Nanobody variants against an Alistipes transporter ATPase

The target is the ATPase component of an ABC-type branched-chain amino acid transport system from Alistipes.

Target sequence: MPPAEKHILEIDSAELAFGERRILSGVYLLVETGGVTAVLGRNGCGKSCLMKILSGSLKAGFCSMRIDGKWHRRFTEKEIRYLPQHPFIPGWLRLERALGDFGLQREDLERWFPEFISLRGTRIGELSGGEQRILECFIILRSPARFILLDEPFSQIAPLHVATLQTLIRQEKATKGILLTDHMYRHVTGIADRLYVMADGQAYPCENDEDLVRRGYLNHL

Starting nanobody, numbered sequentially along the chain: QVQLQESGGGLVQPGGSLRLSCAASIMIFRNYMMSWVRQAPGEGREWVSYISYNGDRTYYADSVKGRFTIARDNVKNTLYLLMDSLKSDDTAVYYCARVAGFSRDYYKEEYYDVWGQGTQVTVSS

Co-folded model of the target and the binder:
């Protein structure tokens, strides 16, 4: 295959406050095609707000969003696709119908997650929370967009399936830039090519566990 | 902040036509199925039509089938309802609504998590 063209997504100087409560205080981070950028932080630290600003679901007080240095007020579906924290596929759709609406084949999902073979013909609302999350992650990861944003993609997913999803993420980054959030370091170790820790309304680059202690994410090494 | 904004309503004679538009903002429009829902004076909300994510599959209430056409433009983040052969029974406020991910069906208003402000359609001679 020819080498994938390199592209860089940046959010710079992101500011957000709700009344007197400041959530983001000058956040910067970047995502490169061919790589996985992970944002770690405790619940309530602003990870989802940052993802929503990038996806256009929340308006920042201030920010500069850029692809390849070019300023964007918002992104198209070819530039960014976003996995929100809450379900977005209606429960009354049948599984095959939902996949088909996104241009995907049931057999591809079943190859990655064989338990879906026994779920043929099932309505989305009859799936477990974990099964619904897997389906939505799969749909978004397989989207033909330059950058994929995954807000807590491993939530509700059993450990065995987390490993499978990590492998899928590793495969998909070959043609896309992937940004994901999590509060558990163990979920992102081994897949993140770039790591940030969110604390105090900011995103700090992180290279090792000492950085995690320094930023207040871990208590002790 | 307004996430869905309808326009295109008005007064029309029976047999006439209207095109409703719904501009979406502050959401990833392509991620969501969308519906038109209407409310006649003194009545509950009535589902009119829904459209799939990519626009390829459309569904209609029996009362409007063959007369109304739902469409979406995922580049412009806009939902449309083309209404032909309008009848007095079509008089209502028409709402653009986003189908919630937790929805169990499409008939109940509780299964929509974002609503527009509505646009009035009046069919009278």
């Amino acid at each position: 295959m020819p080498p994938a063209e390199k592209h860089i997504l940046e959010i710079d100087s992101a500011e957000l406050a709700f009344g007197e409560r400041r959530i983001l205080s000058g956040v910067y981070l970047l995502v490169e095609t061919g790589g996985v950028t992970a944002v770690l932080g405790r619940n309530g630290c602003g990870k989802s707000c940052l993802m929503k600003i990038l996806s256009g679901s929340l308006k920042a007080g201030f920010c500069s969003m850029r692809i390849d240095g070019k300023w964007h007020r918002r992104f198209t579906e070819k530039e960014i696709r976003y996995l929100p924290q809450h379900p977005f596929i209606p429960g009354w759709l049948r599984l095959e119908r939902a996949l088909g609406d996104f241009g995907l084949q049931r057999e591809d999902l079943e190859r990655w997650f064989p338990e879906f073979i026994s779920l043929r013909g099932t309505r989305i609302g009859e799936l477990s929370g974990g099964e619904q999350r897997i389906l939505e992650c799969f749909i978004i990861l397989r989207s033909p967009a330059r950058f994929i944003l995954l807000d807590e993609p491993f939530s509700q997913i059993a450990p065995l399936h987390v490993a499978t999803l990590q492998t899928l993420i590793r495969q998909e980054k070959a043609t896309k830039g992937i940004l994901l959030t999590d509060h558990m370091y163990r979920h992102v170790t081994g897949i993140a090519d770039r790591l940030y820790v969110m604390a105090d309304g900011q995103a700090y680059p992180c290279e090792n566990d000492e950085d995690l202690v320094r930023r207040g994410y871990l208590n002790h090494l | 902040q307004v996430q869905l904004q309808e326009s295109g309503g008005g007064l029309v004679q029976p047999g006439g036509s209207l095109r409703l538009s719904c501009a979406a903002s502050i959401m990833i429009f392509r991620n969501y199925m969308m519906s038109w829902v209407r409310q006649a004076p003194g009545e509950g909300r009535e589902w009119v039509s829904y459209i799939s994510y990519n626009g390829d599959r459309t569904y209609y209430a029996d009362s409007v089938k063959g007369r109304f056409t739902i469409a979406r433009d995922n580049v412009k983040n806009t939902l449309y309802l083309l209404m032909d052969s309008l009848k007095s029974d079509d008089t209502a406020v028409y709402y653009c609504a986003r189908v919630a991910g937790f929805s169990r069906d499409y008939y109940k208003e509780e299964y929509y998590d974002v609503w527009g402000q509505g646009t009035q359609v009046t069919v009278s001679s």

All structures and binding effects here come from computation, not from measurement.

Q: What happens on changing Phe102 to Gly in the binder's CDR3?

A: Binding is predicted to strengthen greatly, and this variant becomes the current lead. Phe102 has no stable contact with the target, whereas Gly102 forms a backbone-to-backbone hydrogen bond with target Ile89. Glycine's small size and flexibility probably let the two main chains meet.

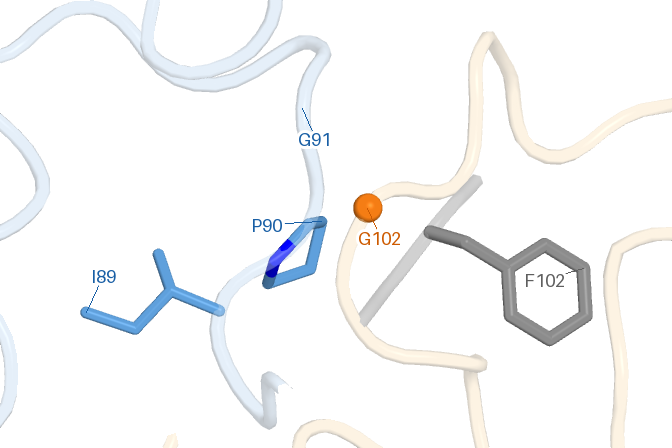
Phe102 to Gly near target Ile89, Pro90 and Gly91, with the old residue gray, the new one orange and the target blue. The close-ups each come from a single predicted structure, whose polar contacts are dashed; some don't hold up in repeat predictions, and the text doesn't count them.

Q: How does Arg30 to His, in CDR1, fare?

A: It is expected to help and is carried forward. Arg30 forms a salt bridge with target Glu77 but lies near the positive target Arg81. Histidine, usually neutral, rests against both, which may relieve repulsion. Binder framework residues Asn74, Val75 and Asn77 also gain hydrogen bonds to target Glu77 or Arg74, while binder Tyr53 loses its bond to the backbone of target Phe88.

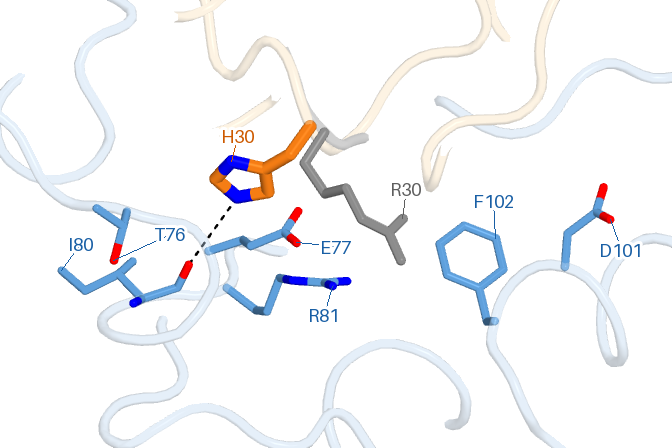
Arg30 to His, with target residues including Glu77 and Arg81.

Q: What about Ser52 to Asn in CDR2?

A: Predicted binding is essentially unchanged, so Ser52 stays. Serine only grazes target Asp101, and asparagine hydrogen-bonds to it. That gain may be offset as binder Asp56 comes near the same negative residue and binder Ser103 trades a hydrogen bond to target Trp92 for packing.

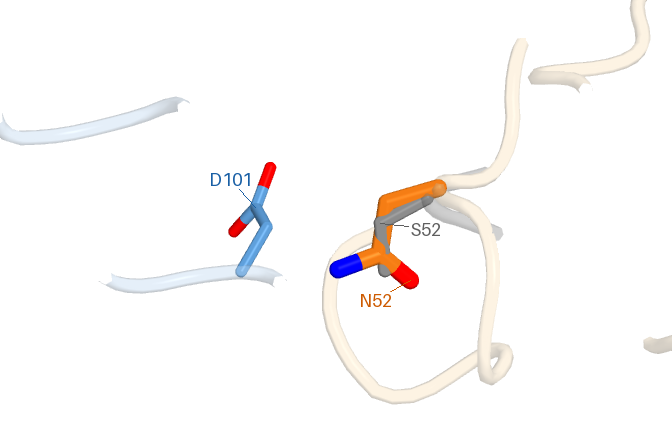
Ser52 to Asn beside target Asp101.

Q: What if CDR3 takes both Gly102 to Leu and Ser103 to Phe?

A: The pair is predicted to weaken binding severely. In the current lead, these positions hydrogen-bond to the backbone of target Ile89, Gly91 and Trp92. The variant cannot be placed reliably on the target. Bulk may obstruct the close approach, though neither change is tested alone.

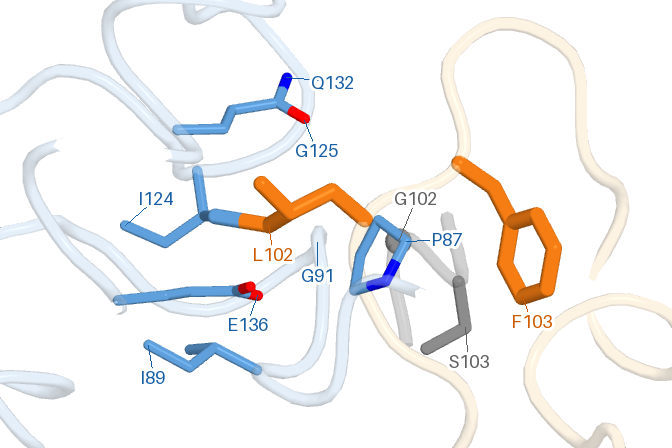
Gly102 to Leu and Ser103 to Phe, with target Pro87, Ile89 and Gly91.

Q: And Gly102 to Asn with Ser103 to Asp?

A: These changes are also expected to hurt badly, and no dependable bound arrangement emerges. Polar replacements fare poorly just as hydrophobic ones do, suggesting that pairing with the target backbone around Ile89 and Gly91 needs a very small residue at one or both positions.

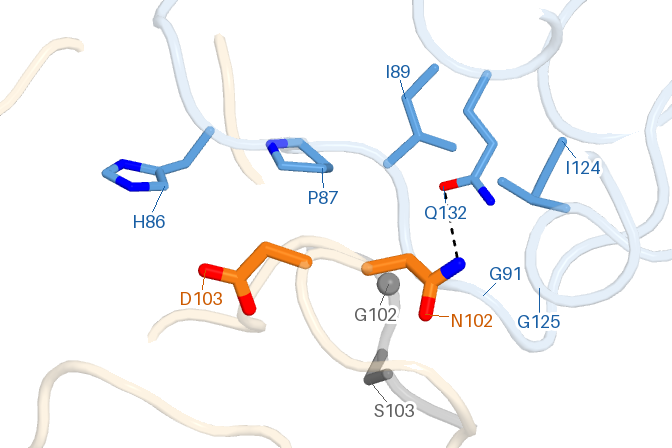
Gly102 to Asn and Ser103 to Asp, with target Pro87, Ile89 and Gly91.

Q: What does Asp105 to Trp do in CDR3?

A: It is predicted to diminish binding. The backbone of Asp105 hydrogen-bonds to target Trp92, but the new tryptophan finds no lasting partner. Binder Ser103 also loses its bonds to target Gly91 and Trp92, so the large ring may unsettle the loop.

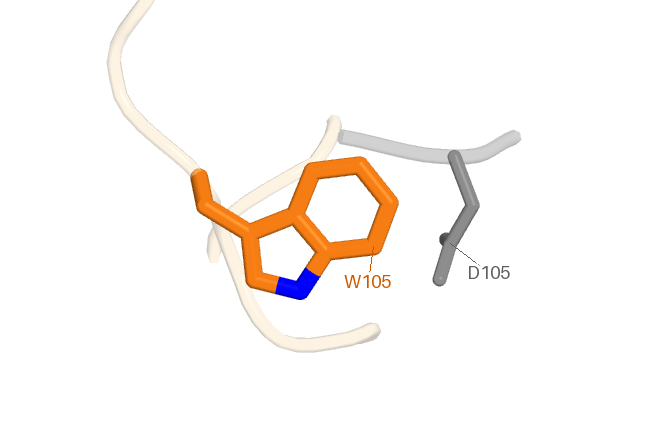
Asp105 to Trp, with the old binder overlaid on the new pose and no target residue near enough to draw.

Q: How do Ile26 to Thr and Ile28 to Glu affect CDR1?

A: Together they are predicted to weaken binding sharply. Both isoleucines touch target Ser57, and Ile28 also meets target Ser55 and Tyr82. Their replacements add hydrogen bonds to Ser55, but binder Met27 loses its backbone bond to target Gly56, and framework bonds to target Arg74 and Glu77 are lost. The new polar contacts apparently do not repay this rearrangement.

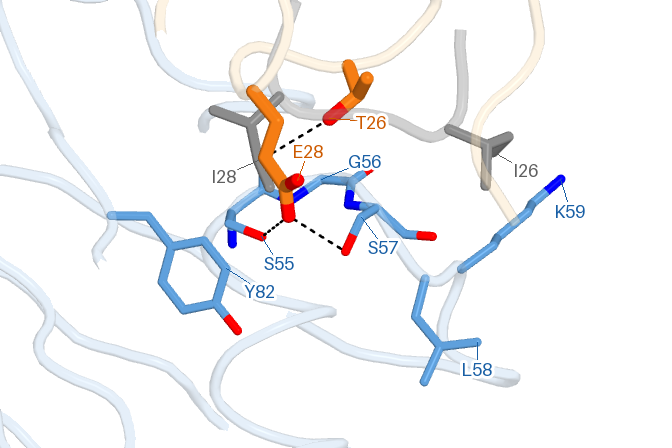
Ile26 to Thr and Ile28 to Glu near target Ser55, Ser57 and Tyr82.

Q: What comes of Met27 to Thr in CDR1 with Val99 to Ala in CDR3?

A: This variant is expected to hurt considerably. Position 27 exchanges its backbone bond with target Gly56 for a bond to the Ser55 backbone and contact with target Arg74. Ala99 still touches target Pro90 and adds Trp92, while binder Ser103 loses a hydrogen bond to Trp92. A shifted CDR1 could be responsible, but the two effects cannot be separated.

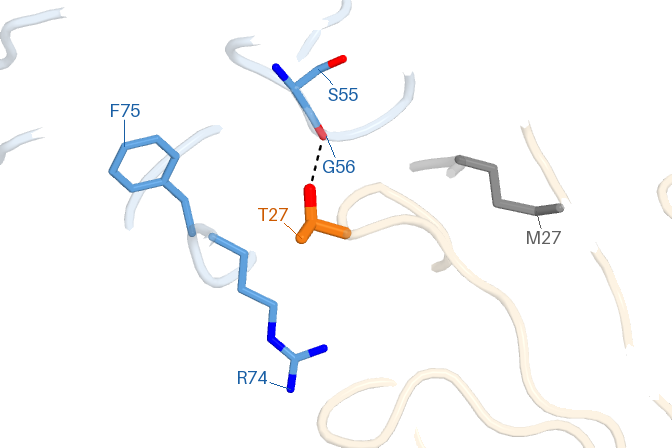
Met27 to Thr near target Ser55, Gly56, Arg74 and Phe75, with the old binder overlaid on the new pose.

Q: What about Asn31 to Asp in CDR1 with Tyr53 to Trp in CDR2?

A: Binding is predicted to diminish greatly. In the current lead, Asn31 hydrogen-bonds to the backbone of target Tyr82, and Tyr53 lies against target Asp101 and Phe102. The variant has no trustworthy placement, leaving it unclear whether the added charge, the larger ring or both are to blame.

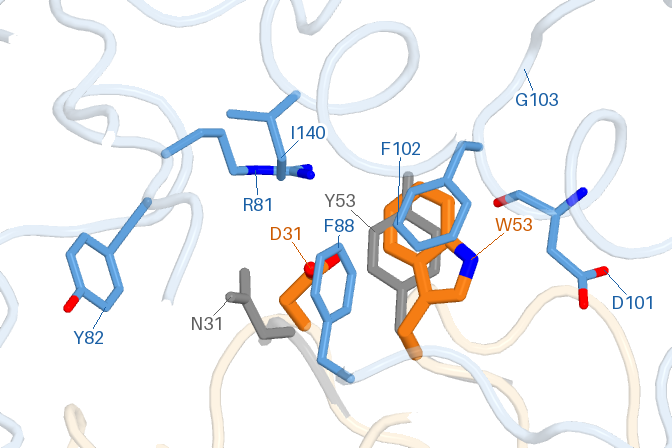
Asn31 to Asp and Tyr53 to Trp, overlaid on the earlier pose near target Tyr82, Phe88, Asp101 and Phe102.

Q: What is the effect of Met33 to Asp in CDR1?

A: It is predicted to weaken binding drastically. Methionine nestles against target Pro90, Trp92 and Leu93, and with aspartate the model finds no convincing complex. A short, charged side chain probably cannot cover this hydrophobic patch and is costly to strip of water.

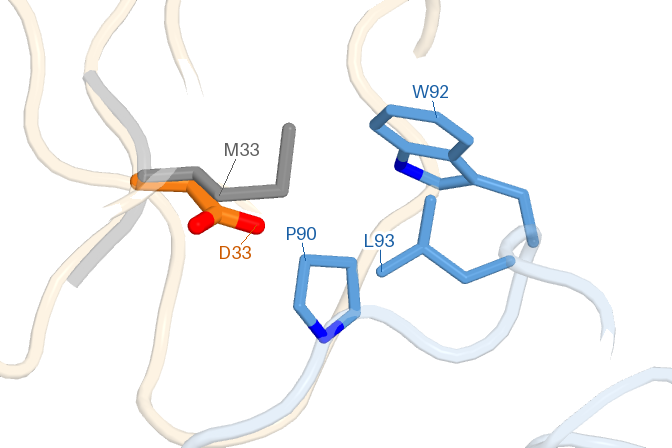
Met33 to Asp, overlaid on the earlier pose beside target Pro90, Trp92 and Leu93.

Q: How does Ser103 to Thr in CDR3 compare with the current lead?

A: It is expected to hurt. Threonine keeps the backbone bonds to target Gly91 and Trp92 but loses serine's additional hydrogen bond to Trp92. The Asn52 variant loses that bond with no net penalty, so threonine's branching may also matter.

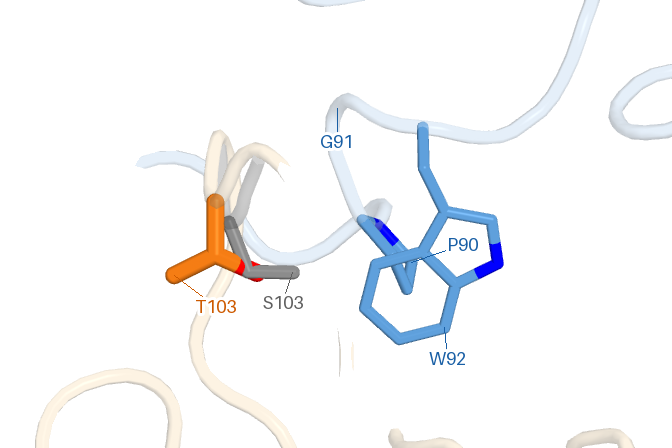
Ser103 to Thr beside target Pro90, Gly91 and Trp92.

Q: What does Ile28 to Thr do in CDR1?

A: The change is predicted to diminish binding. Threonine still reaches target Tyr82 but gives up Ser55 and Ser57. As in the Glu28 variant, binder Met27 loses its bond to target Gly56, and framework bonds disappear. Isoleucine's nonpolar bulk seems to keep this region seated.

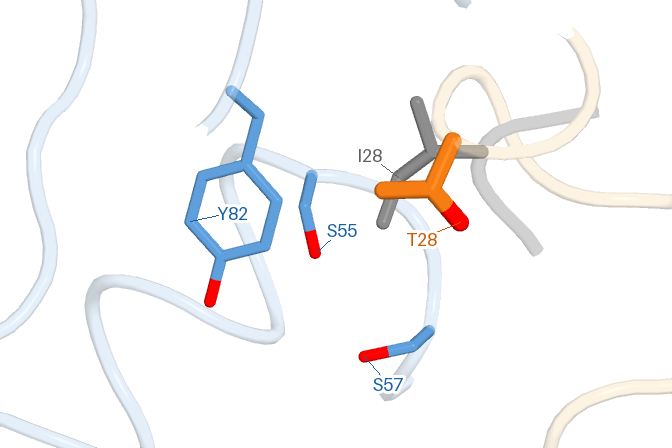
Ile28 to Thr among target Ser55, Ser57 and Tyr82.

Q: What if Ile26 to Arg in CDR1 accompanies Gly102 to Thr in CDR3?

A: The combination is expected to hurt severely. It replaces residues that touch target Ser57 and bond to target Ile89, and its bound position is uncertain. The result fits a preference for glycine at 102, although arginine may contribute.

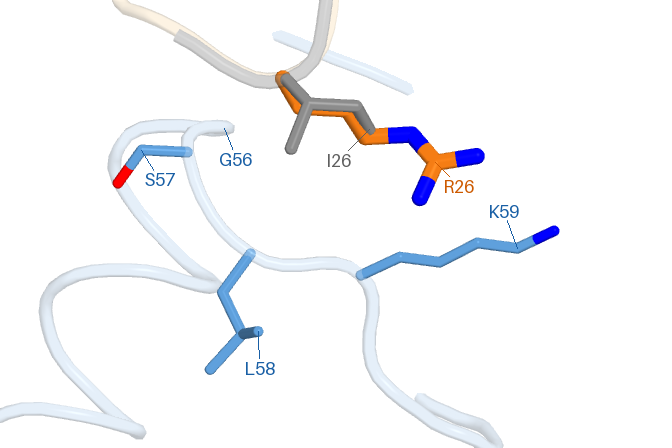
Ile26 to Arg with target Gly56, Ser57, Leu58 and Lys59.

Q: How does Ser103 to His fare in CDR3?

A: Binding is predicted to weaken greatly. The backbone bonds to target Gly91 and Trp92 survive, but serine's additional bond to Trp92 goes. Binder Met33 also loses contact with Trp92, and binder His30 shifts from target Arg81 to Thr76. The larger side chain may disturb packing well beyond its own site.

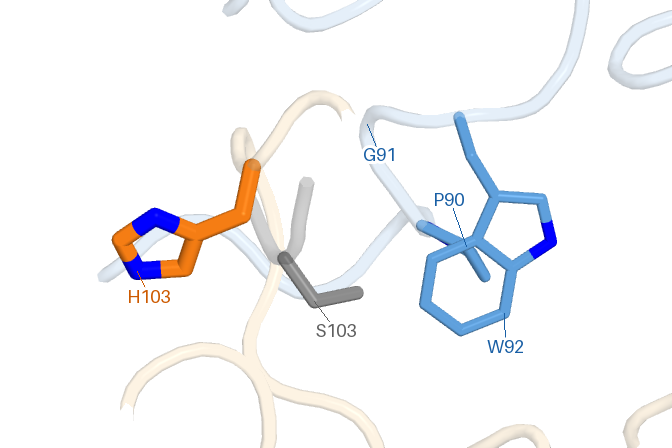
Ser103 to His beside target Pro90, Gly91 and Trp92.

Q: What follows from Asn31 to Leu in CDR1 with Tyr111 to Asn in CDR3?

A: The pair is predicted to boost binding, and both changes join the current lead. Position 31 trades its hydrogen bond to the target Tyr82 backbone for hydrophobic contact with target Pro84 and Phe88. Binder Val99 gains contact with target Trp92, while binder Asn74, Asn77 and Ser103 lose hydrogen bonds. Position 111 has no persistent target contact before or after, so leucine is the likelier cause, though no variant isolates it.

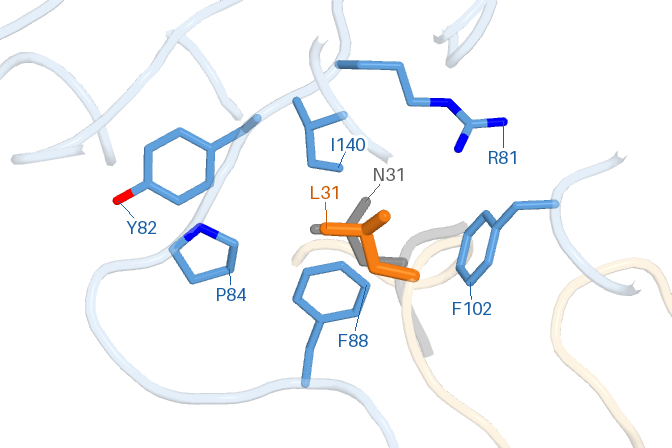
Asn31 to Leu near target Tyr82, Pro84 and Phe88.

Q: What about Leu31 to Phe at that same CDR1 site?

A: It is predicted to diminish binding sharply, so leucine stays. The ring keeps target Phe88 and reaches target Arg81, Phe102 and Ile140, but loses Pro84. The contacts alone do not explain so large a drop; the rigid ring may fit the site poorly.

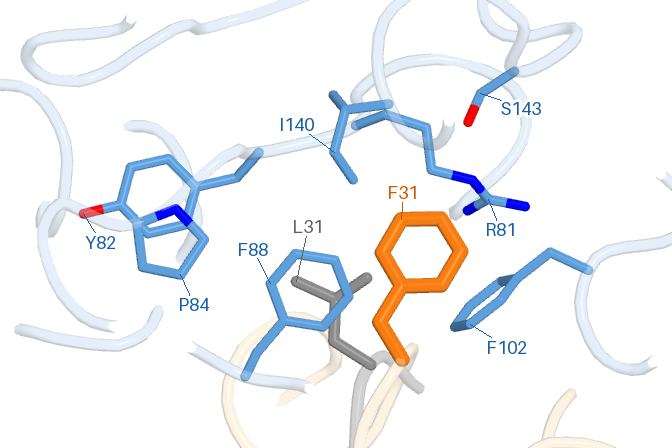
Leu31 to Phe among target Arg81, Pro84, Phe88, Phe102 and Ile140.

The best design overall carries Arg30 to His, Asn31 to Leu, Phe102 to Gly and Tyr111 to Asn. It is predicted to bind far more strongly than the starting nanobody, with a confidently modelled interface.

Its sequence: QVQLQESGGGLVQPGGSLRLSCAASIMIFHLYMMSWVRQAPGEGREWVSYISYNGDRTYYADSVKGRFTIARDNVKNTLYLLMDSLKSDDTAVYYCARVAGGSRDYYKEENYDVWGQGTQVTVSS

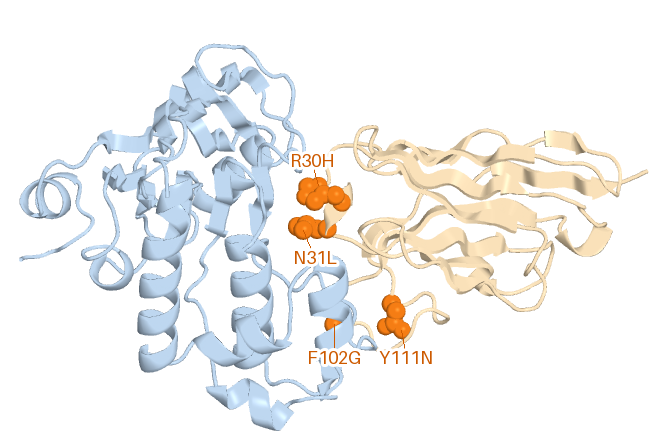
The whole final complex, with the target pale blue, the binder pale orange and side chains that differ from the start as orange spheres.

The predictions favor a binder whose CDR3 backbone pairs with the target loop from Ile89 to Trp92, using glycine at 102 and serine at 103, with aspartate preferred to tryptophan at 105. Binder Met33 covers the hydrophobic patch around target Trp92, joined by binder Tyr50, Val99 and Tyr106. In CDR1, they also favor nonpolar isoleucine at 28, histidine over arginine at 30 beside target Arg81, and probably leucine at 31 against target Pro84 and Phe88. In CDR2, Tyr53, Asn54 and Arg57 meet target Asp101 through packing, a hydrogen bond and a salt bridge.

The predictions argue against larger residues at 102 or 103, polar ones at 28, a negative charge at 33 and phenylalanine at 31. An added hydrogen bond or a wider spread of contacts is not by itself expected to help.